# Designing a minibinder against an Npun_F0494 family protein

The target is an Npun_F0494 family protein from Anthocerotibacteraceae, possibly one domain of it.

Target sequence: MTSLESAIQVRALRALRCVTVTDQALACMVKASIPLADFVGERGQGLGYSRRPVSQLSAEDDLMWLIRVGVLRREVDGQGITDRFRLTPLGLKIYNGLDRTPAHPLEQGYDWLLRRLPY

Starting binder: MSLYERYKELLRRLARGEGSEVLIEELMHNEAYEILSSFSKEELREIIRRYSKEEARRLAEQFYIYADYDKHGKNEGVRNLLEALEERVEE

Folding the sequences together gives this model.
């Protein structure tokens, strides 16, 4: 694995450990897309796609971050970009090979900082 | 324009930051991988030699994210491209 490939995977893995998006949501997105609404609030927690109830803004922030680091993409249909999310090939590779222990607080802080940087 | 020349053009557009779904689909599907595999490693180095380090890094990231190059064992072209891009980034 090259240094660039390794850096991309480390960034994506760290992001996955810091978001509320669950392994169950990732498993679903192997074959299907999940709409934004299914990550939000009591619904998201009840469906098992979010670790806890979160606001729409918080869910969007997490999902957009997962897009920026290359784990997810938005699904596109005949009318344009939807609010549904799917795994990328990178996301699938990481999901199949990785242990998602909870992130240490310092790692969470670093990930939050990276989200705010222009990219 | 040949498929070969068009592929080179689209690679450069993606490297320059055109992140459209259309470019990704045109560059990264089974038939596109066959076109990419028709380039020798040296030809890919020549193509990429003209890229900036940032262009090379950007294109490499797109292929690492979106290319399913591990699935087929026939993605020697993707492997050669990524190696050439990594070399360019490290110069």
């Amino acid at each position: 694995m090259t240094s660039l490939e390794s850096a991309i995977q480390v960034r994506a893995l760290r992001a996955l450990r810091c978001v509320t998006v669950t392994d169950q949501a990732l498993a679903c997105m192997v074959k299907a897309s999940i709409p934004l609404a299914d990550f939000v609030g009591e619904r998201g927690q009840g469906l098992g796609y979010s670790r806890r109830p979160v606001s729409q803004l918080s869910a969007e922030d997490d999902l957009m971050w997962l897009i920026r680091v290359g784990v997810l993409r938005r699904e596109v249909d005949g009318q344009g970009i939807t609010d549904r999310f799917r795994l990328t090939p990178l996301g699938l590779k990481i999901y199949n090979g990785l242990d998602r222990t909870p992130a240490h607080p310092l790692e969470q802080g670093y990930d939050w900082l990276l989200r705010r940087l222009p990219y | 324009m040949s498929l070969y020349e068009r592929y080179k053009e689209l690679l450069r557009r993606l490297a320059r930051g055109e992140g459209s779904e259309v470019l990704i689909e045109e560059l990264m599907h089974n038939e596109a991988y066959e076109i990419l595999s028709s380039f020798s490693k040296e030809e890919l180095r020549e193509i990429i030699r003209r890229y900036s380090k940032e262009e090379a890094r950007r294109l490499a990231e797109q292929f690492y994210i979106y290319a399913d190059y591990d699935k087929h064992g026939k993605n020697e072209g993707v492997r050669n491209l990524l190696e050439a891009l990594e070399e360019r980034v490290e110069e």

The structures and outcomes described here are computed predictions, plausible but not checked by experiment.

## Variant 1: M28F, E54R, Y69H

Together, M28F, E54R and Y69H are expected to help the starting design. Binder Glu54 has no lasting target contact, whereas Arg54 hydrogen-bonds to the backbone of target Tyr119. Position 69 shifts from grazing target Glu5 to grazing Pro89, and loop position 28 stays off the interface. Binder Glu21 gains packing against target Arg74, while binder Asp70 loses its salt bridge to target Lys93. The new hydrogen bond may contribute, and all three replacements enter the baseline.

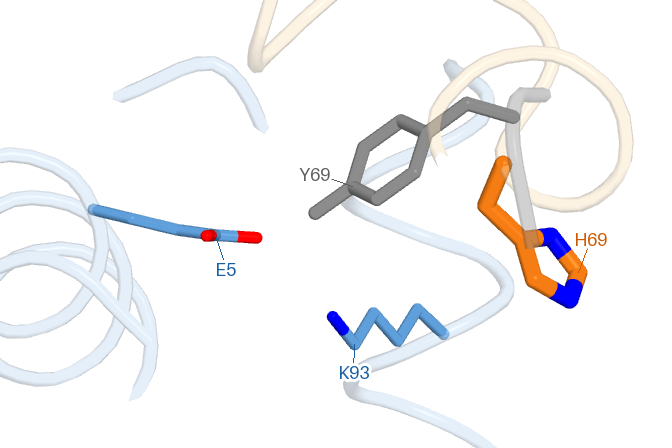
Y69H near target Glu5 and Lys93, with the old side chain gray, the new one orange and target residues blue. Only one of the repeated predictions is pictured each time, with dashes for its possible hydrogen bonds; only those that persist from model to model count as bonds in the text.

## Variant 2: E21D, I65M

The E21D and I65M pair is a predicted loss. In binder helix 2, the shorter Asp21 keeps the salt bridge to target Arg73 and adds a backbone hydrogen bond, but no longer reaches Val76. In helix 5, Met65 retains the backbone hydrogen bond to target Leu90 while trading Thr88 for Val69. Both replacements conserve chemistry, so shape may be the problem.

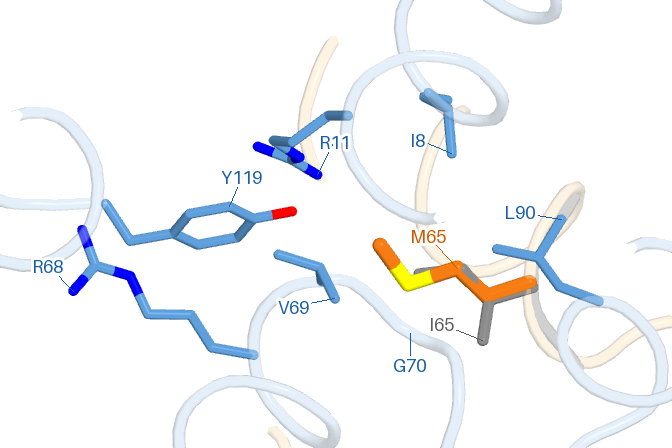
I65M among target residues including Val69, Gly70 and Leu90.

## Variant 3: E21Q, E86F

With E21Q and E86F, the design is predicted to bind more weakly. Neutral Gln21 loses the salt bridge to target Arg73 and the packing against Arg74 and Val76, keeping only Ile81. In binder helix 7, Phe86 lies across target Thr2, Leu4 and Glu5, but its ring cannot reproduce glutamate's hydrogen bond to Thr2. The added packing apparently fails to repay these losses.

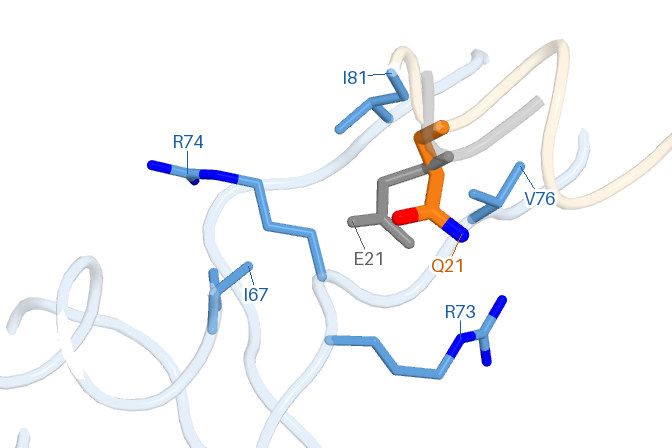
E21Q beside target Arg73, Arg74, Val76 and Ile81.

## Variant 4: A60G, E61Q

A60G with E61Q is expected to hurt badly. Gly60 gives up alanine's faint contact with target Leu4, while Gln61 still meets target Leu4 and Ile8 and adds a hydrogen bond to Tyr119. However, binder Tyr64 and Glu86 both lose hydrogen bonds to target Thr2. Glycine's flexibility could loosen helix 5, though that cannot be separated from removing the neighboring charge.

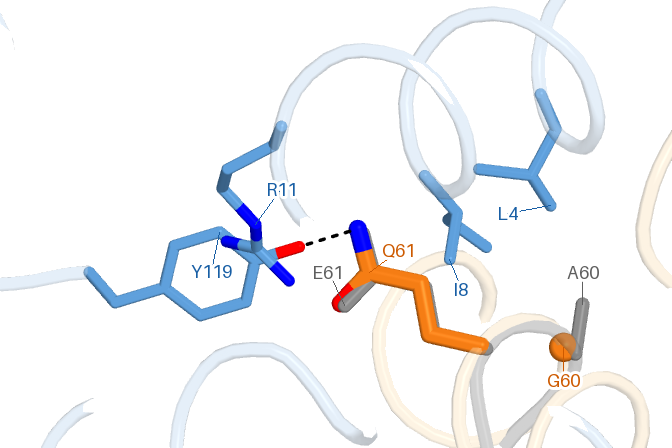
E61Q and A60G with target Leu4, Ile8, Arg11 and Tyr119.

## Variant 5: E21W, E25Y, R54I

Combining E21W, E25Y and R54I is predicted to be harmful. Binder Glu21 and Glu25 both pair with target Arg73, and neither aromatic replacement can form a salt bridge. Trp21 still rests against target Val76 and Ile81, but Tyr25 finds no lasting partner. Ile54 also drops the hydrogen bond to target Tyr119, so lost polar contacts are a plausible cause.

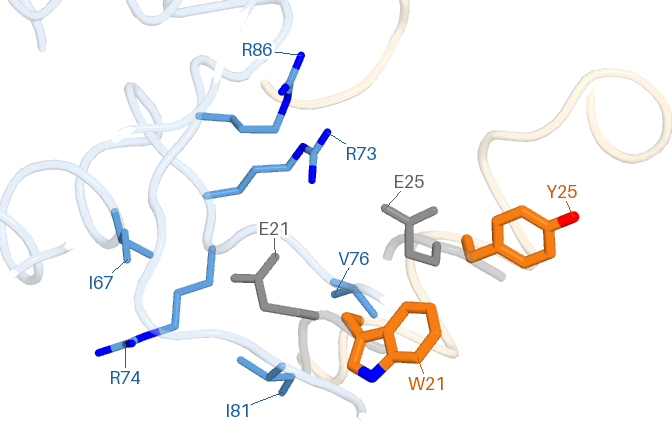
E21W and E25Y near target Arg73, Val76 and Ile81.

## Variant 6: V22L, R45E

V22L and R45E bring a predicted gain. Leu22, one carbon longer than valine, just reaches target Val76, where Val22 has no consistent contact. Position 45, in binder helix 4, stays off the interface despite its charge reversal. A better hydrophobic fit is possible, but so light a contact explains little. Both replacements join the baseline.

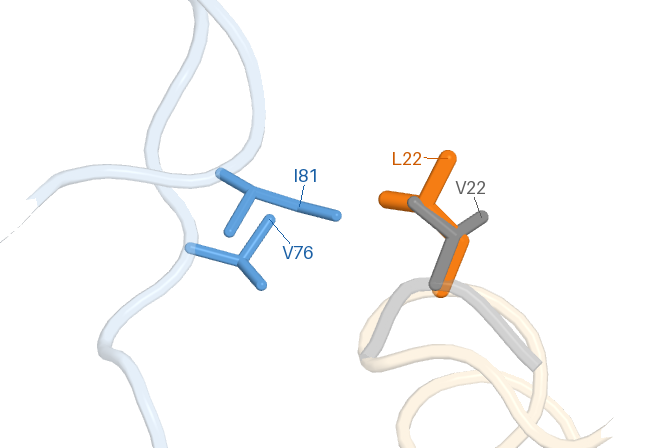
V22L next to target Val76 and Ile81.

## Variant 7: E21P, L22Y, A60N, E61F

The variant carrying E21P, L22Y, A60N and E61F is expected to be a much weaker binder. Pro21 keeps only target Ile81 among glutamate's partners and has no backbone NH to donate. Phe61 contacts target Ile8 and Val69 but forfeits the salt bridge that Glu61 now makes with target Arg11. Tyr22 spreads over target Val76, Gly80 and Ile81, and Asn60 meets target Leu4, yet this extra packing seems poor compensation.

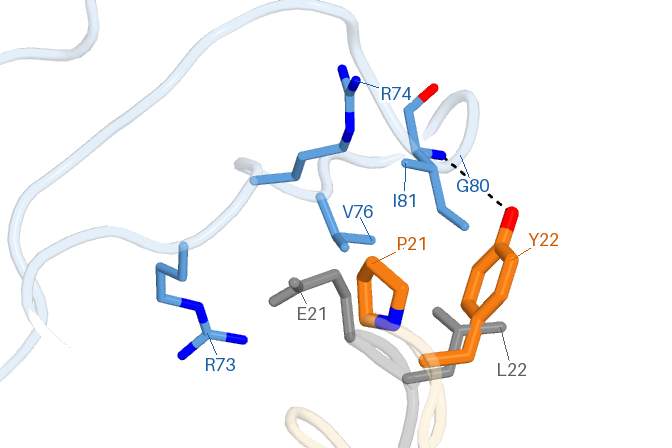
E21P and L22Y with target Arg73, Val76, Gly80 and Ile81.

## Variant 8: E25D, E61L, Y66T, E86R

E25D, E61L, Y66T and E86R add up to a large predicted loss. The binder cannot be placed reliably, so its new contacts are unknown. In the baseline, the three glutamates engage target Arg73, Arg11 and Thr2, respectively, and binder Tyr66 lies against target Arg73 and Thr88. Disturbing three helices' contacts at once may be too much.

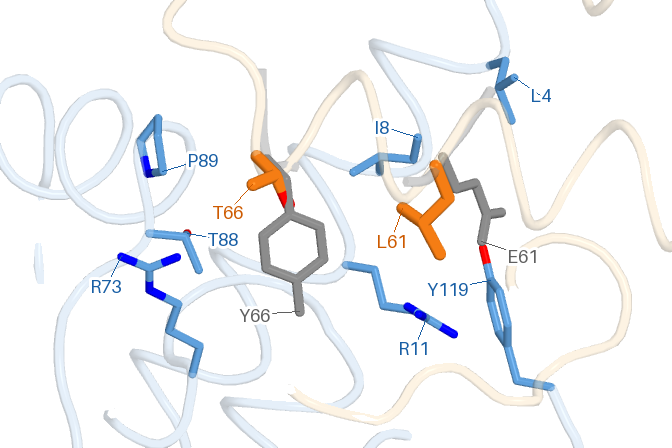
E61L and Y66T with target Ile8, Arg11, Arg73 and Thr88.

## Variant 9: E9S, Y66H

E9S plus Y66H is predicted to be harmless, with no clear benefit either. The smaller His66 only brushes target Arg73, Thr88 and Pro89, and position 9 in binder helix 1 makes no lasting contact. Binder Glu21 also loses its salt bridge to target Arg73 and its contact with Val76, which suggests that these are dispensable here. The baseline stays unchanged.

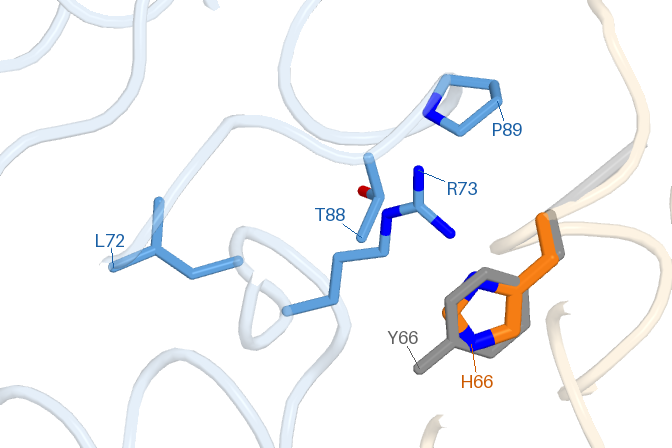
Y66H beside target Leu72, Arg73, Thr88 and Pro89.

## Variant 10: E21Y, E87R

Introducing E21Y and E87R is expected to hurt. Tyr21 covers target Arg73, Arg74, Val76 and Ile81 but makes none of glutamate's polar bonds. Binder Glu25 also loses its salt bridge to target Arg73, and binder Arg54 its hydrogen bond to target Tyr119. Position 87 is off the interface either way, so the ring may be unsettling the fit, though Arg87 could act indirectly.

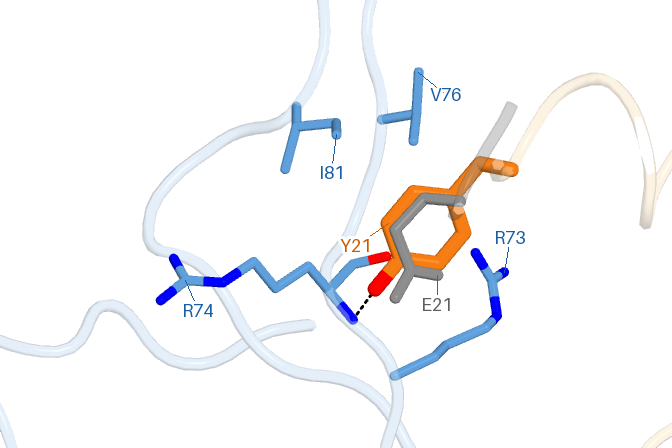
E21Y among target Arg73, Arg74, Val76 and Ile81.

## Variant 11: I24L, E61D, E86D

With I24L, E61D and E86D, the design is predicted to bind far more weakly. Leu24 contacts target Arg73 just as isoleucine does. Asp61 keeps target Ile8 but loses the salt bridge to Arg11, and Asp86 lets go of target Thr2 and Leu4. Aspartate carries the same charge as glutamate with one less methylene, so reach probably matters at one or both sites.

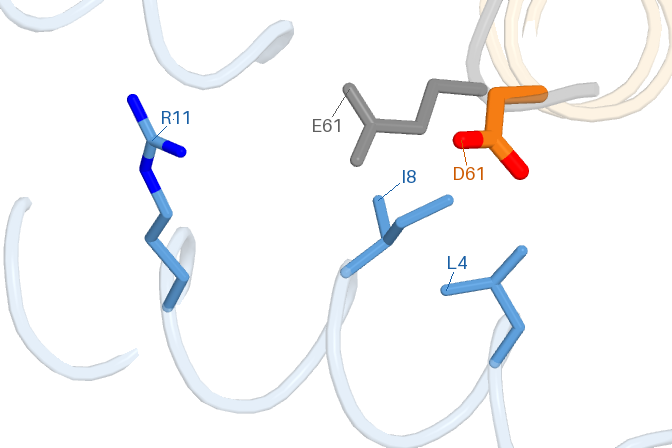
E61D near target Leu4, Ile8 and Arg11.

## Variant 12: E21F, H69D

E21F and H69D give a predicted loss. Phe21 nestles against target Ile67, Arg73, Arg74 and Ile81, without glutamate's polar bonds. In binder helix 6, Asp69 turns histidine's glancing contact with target Lys93 into a salt bridge. That pairing looks favorable, which makes Phe21 the likelier liability.

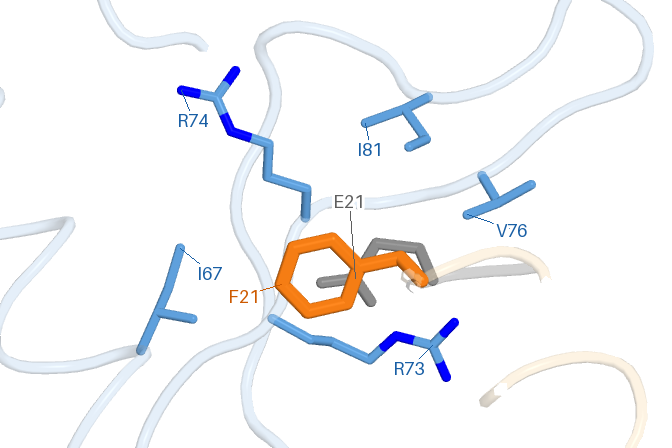
E21F with target Ile67, Arg73, Arg74 and Ile81.

## Variant 13: I65L, E86L

Pairing I65L with E86L is predicted to be very harmful, and no dependable bound arrangement emerges. In the baseline, binder Ile65 fits against target Gly70 and Thr88 while its backbone hydrogen-bonds to that of Leu90. Leucine branches differently and might disturb this close approach. Leu86, meanwhile, cannot supply glutamate's side-chain hydrogen bond to target Thr2. Either could be responsible.

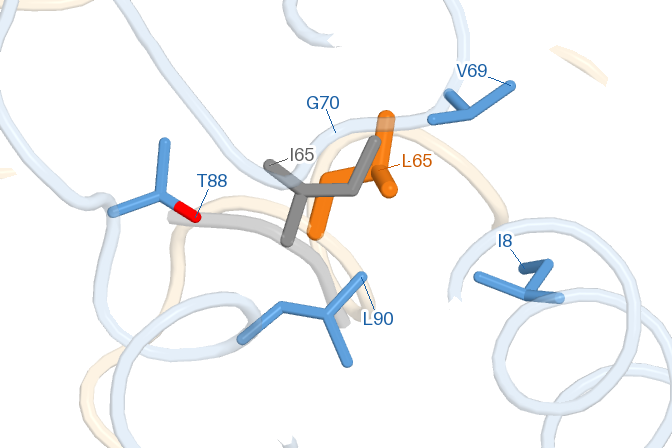
I65L with target Val69, Gly70, Thr88 and Leu90.

## Variant 14: S2D, E9S, Y66H, H72V

The design with S2D, E9S, Y66H and H72V is expected to be a stronger binder. His66 exchanges tyrosine's packing for light contact with target Thr88 and Pro89, and binder Glu21 again loses its salt bridge to target Arg73. Since E9S and Y66H together are neutral in variant 9, the benefit seems to need S2D, H72V or both. Neither position contacts the target steadily, so the interface does not explain it. All four enter the baseline.

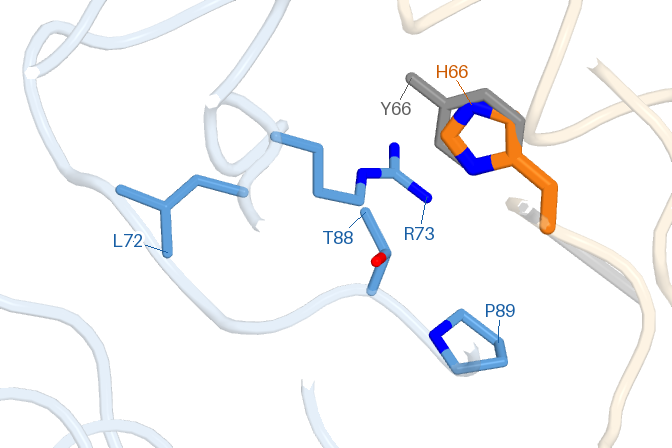
Y66H near target Leu72, Arg73, Thr88 and Pro89.

## Variant 15: A67F, G73T

A67F and G73T are expected to hurt. The binder's loop residue 67 only skims target Pro89, whether alanine or phenylalanine, and binder position 73 stays off the interface. Binder His69 even gains a hydrogen bond to target Glu5. The contacts leave this loss unexplained, although strain within the binder is possible.

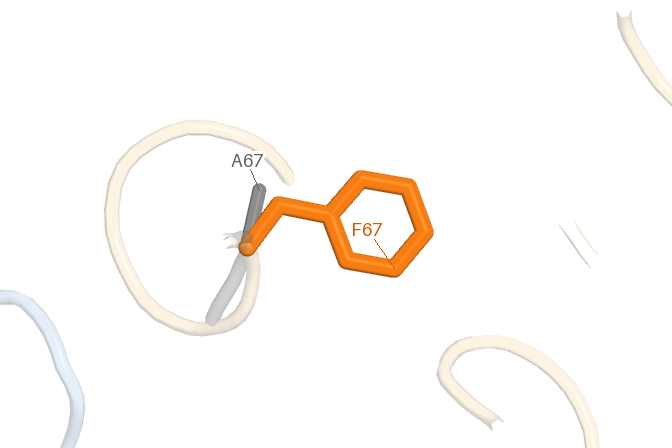
A67F, with no target residue close enough to draw.

## Variant 16: L11V, E18I, E21Y, A67M

L11V, E18I, E21Y and A67M produce a steep predicted loss. In the current baseline, Glu21 hydrogen-bonds to the backbone of target Arg74 and lies against Arg74 and Ile81, whereas Tyr21 retains only Ile81. Met67 grazes target Pro89, as alanine does. Binder positions 11 and 18 have no lasting target contact, so any cost there may come through the binder's fold.

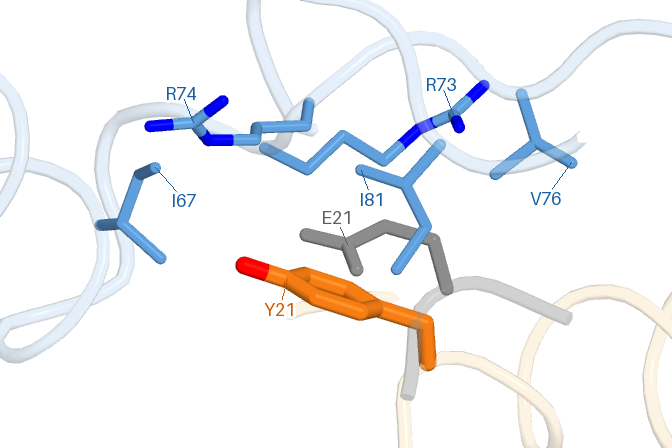
E21Y beside target Arg73, Arg74, Val76 and Ile81.

## Variant 17: E25A, Y64R, H69K

After E25A, Y64R and H69K, the design is predicted to bind much more weakly, and its placement is uncertain. Ala25 cannot keep glutamate's salt bridge to target Arg73. Arg64 replaces a ring that lies on target Glu5 and Ile8, and Lys69 puts a positive charge where histidine meets target Lys93. Lost pairing, lost packing and repulsion could all contribute.

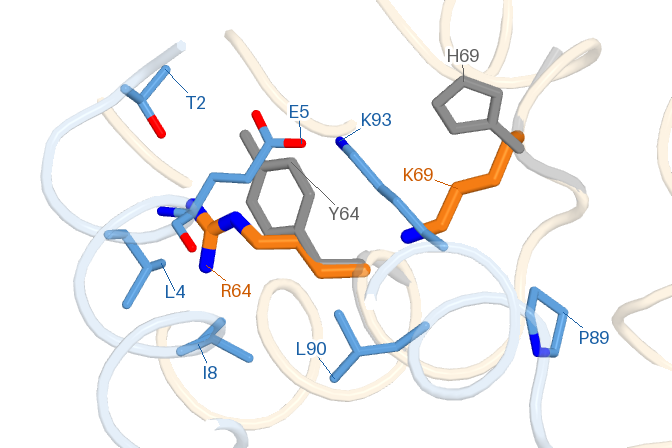
Y64R and H69K laid onto the earlier design's pose, near target Glu5, Ile8 and Lys93.

## Variant 18: E21F, L22Y, A67M, H69Q

The set E21F, L22Y, A67M and H69Q is predicted to be harmful. Phe21 preserves packing with target Arg74 and Ile81 but loses the hydrogen bond to the Arg74 backbone. Tyr22 adds target Gly80 to leucine's partners, Val76 and Ile81, while Met67 and Gln69 keep their predecessors' contacts. The missing hydrogen bond is the most visible suspect.

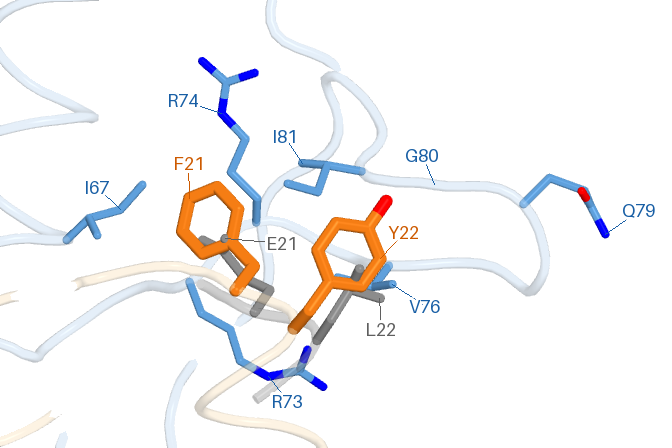
E21F and L22Y with target Arg74, Val76, Gly80 and Ile81.

## Variant 19: A60D, I65V

A60D together with I65V is expected to hurt severely, leaving no trustworthy model of the complex. Asp60 puts a charge where alanine brushes the hydrophobic target Leu4, and aspartate also favors helices less. Val65 is one carbon smaller than isoleucine and may underfill the space by target Gly70 and Thr88. Neither replacement is kept.

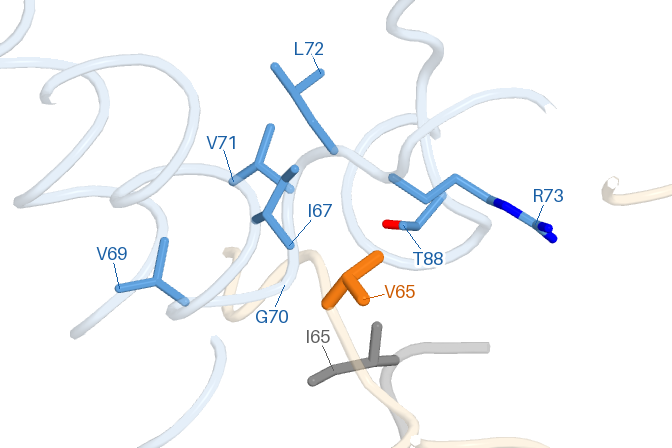
I65V laid onto the earlier design's pose, near target Val69, Gly70 and Thr88.

## What this target wants from a binder

The best design is variant 14, a large predicted gain over the start. It carries S2D, E9S, V22L, M28F, R45E, E54R, Y66H, Y69H and H72V.

Final binder: MDLYERYKSLLRRLARGEGSELLIEELFHNEAYEILSSFSKEELEEIIRRYSKREARRLAEQFYIHADHDKVGKNEGVRNLLEALEERVEE

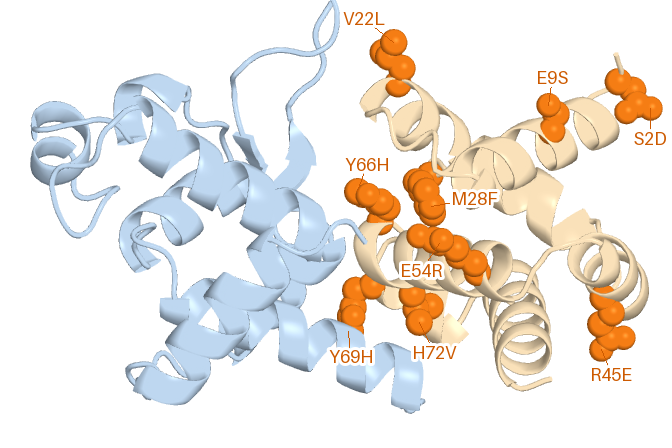
The final complex, with the target pale blue, the binder pale orange and side chains that differ from the start as orange spheres.

In binder helix 2, the predictions favor glutamates around a modest hydrophobic residue. Glu21 hydrogen-bonds to the backbone of target Arg74, Leu22 covers target Val76 and Ile81, and Glu25 pairs with target Arg73. Every variant replacing Glu21 fares worse, yet its own salt bridge is dispensable, suggesting that its length and hydrogen bonding matter.

In helix 5, they favor the long acidic Glu61 against target Ile8 and Arg11, the aromatic Tyr64 over target Glu5 and Ile8, and the branched Ile65 against target Gly70 and Thr88, with its backbone bonded to Leu90. Binder Glu86 reaches target Thr2 and Leu4, and binder His69 rests against target Lys93. Binder position 66 tolerates histidine in place of tyrosine.

The predictions argue against shortening the interface glutamates or exchanging them for hydrophobic bulk, reshaping Ile65, and replacing Ala60 with glycine or a polar residue. Because every variant combines replacements, these are recurring patterns, and the cost of any single one remains uncertain.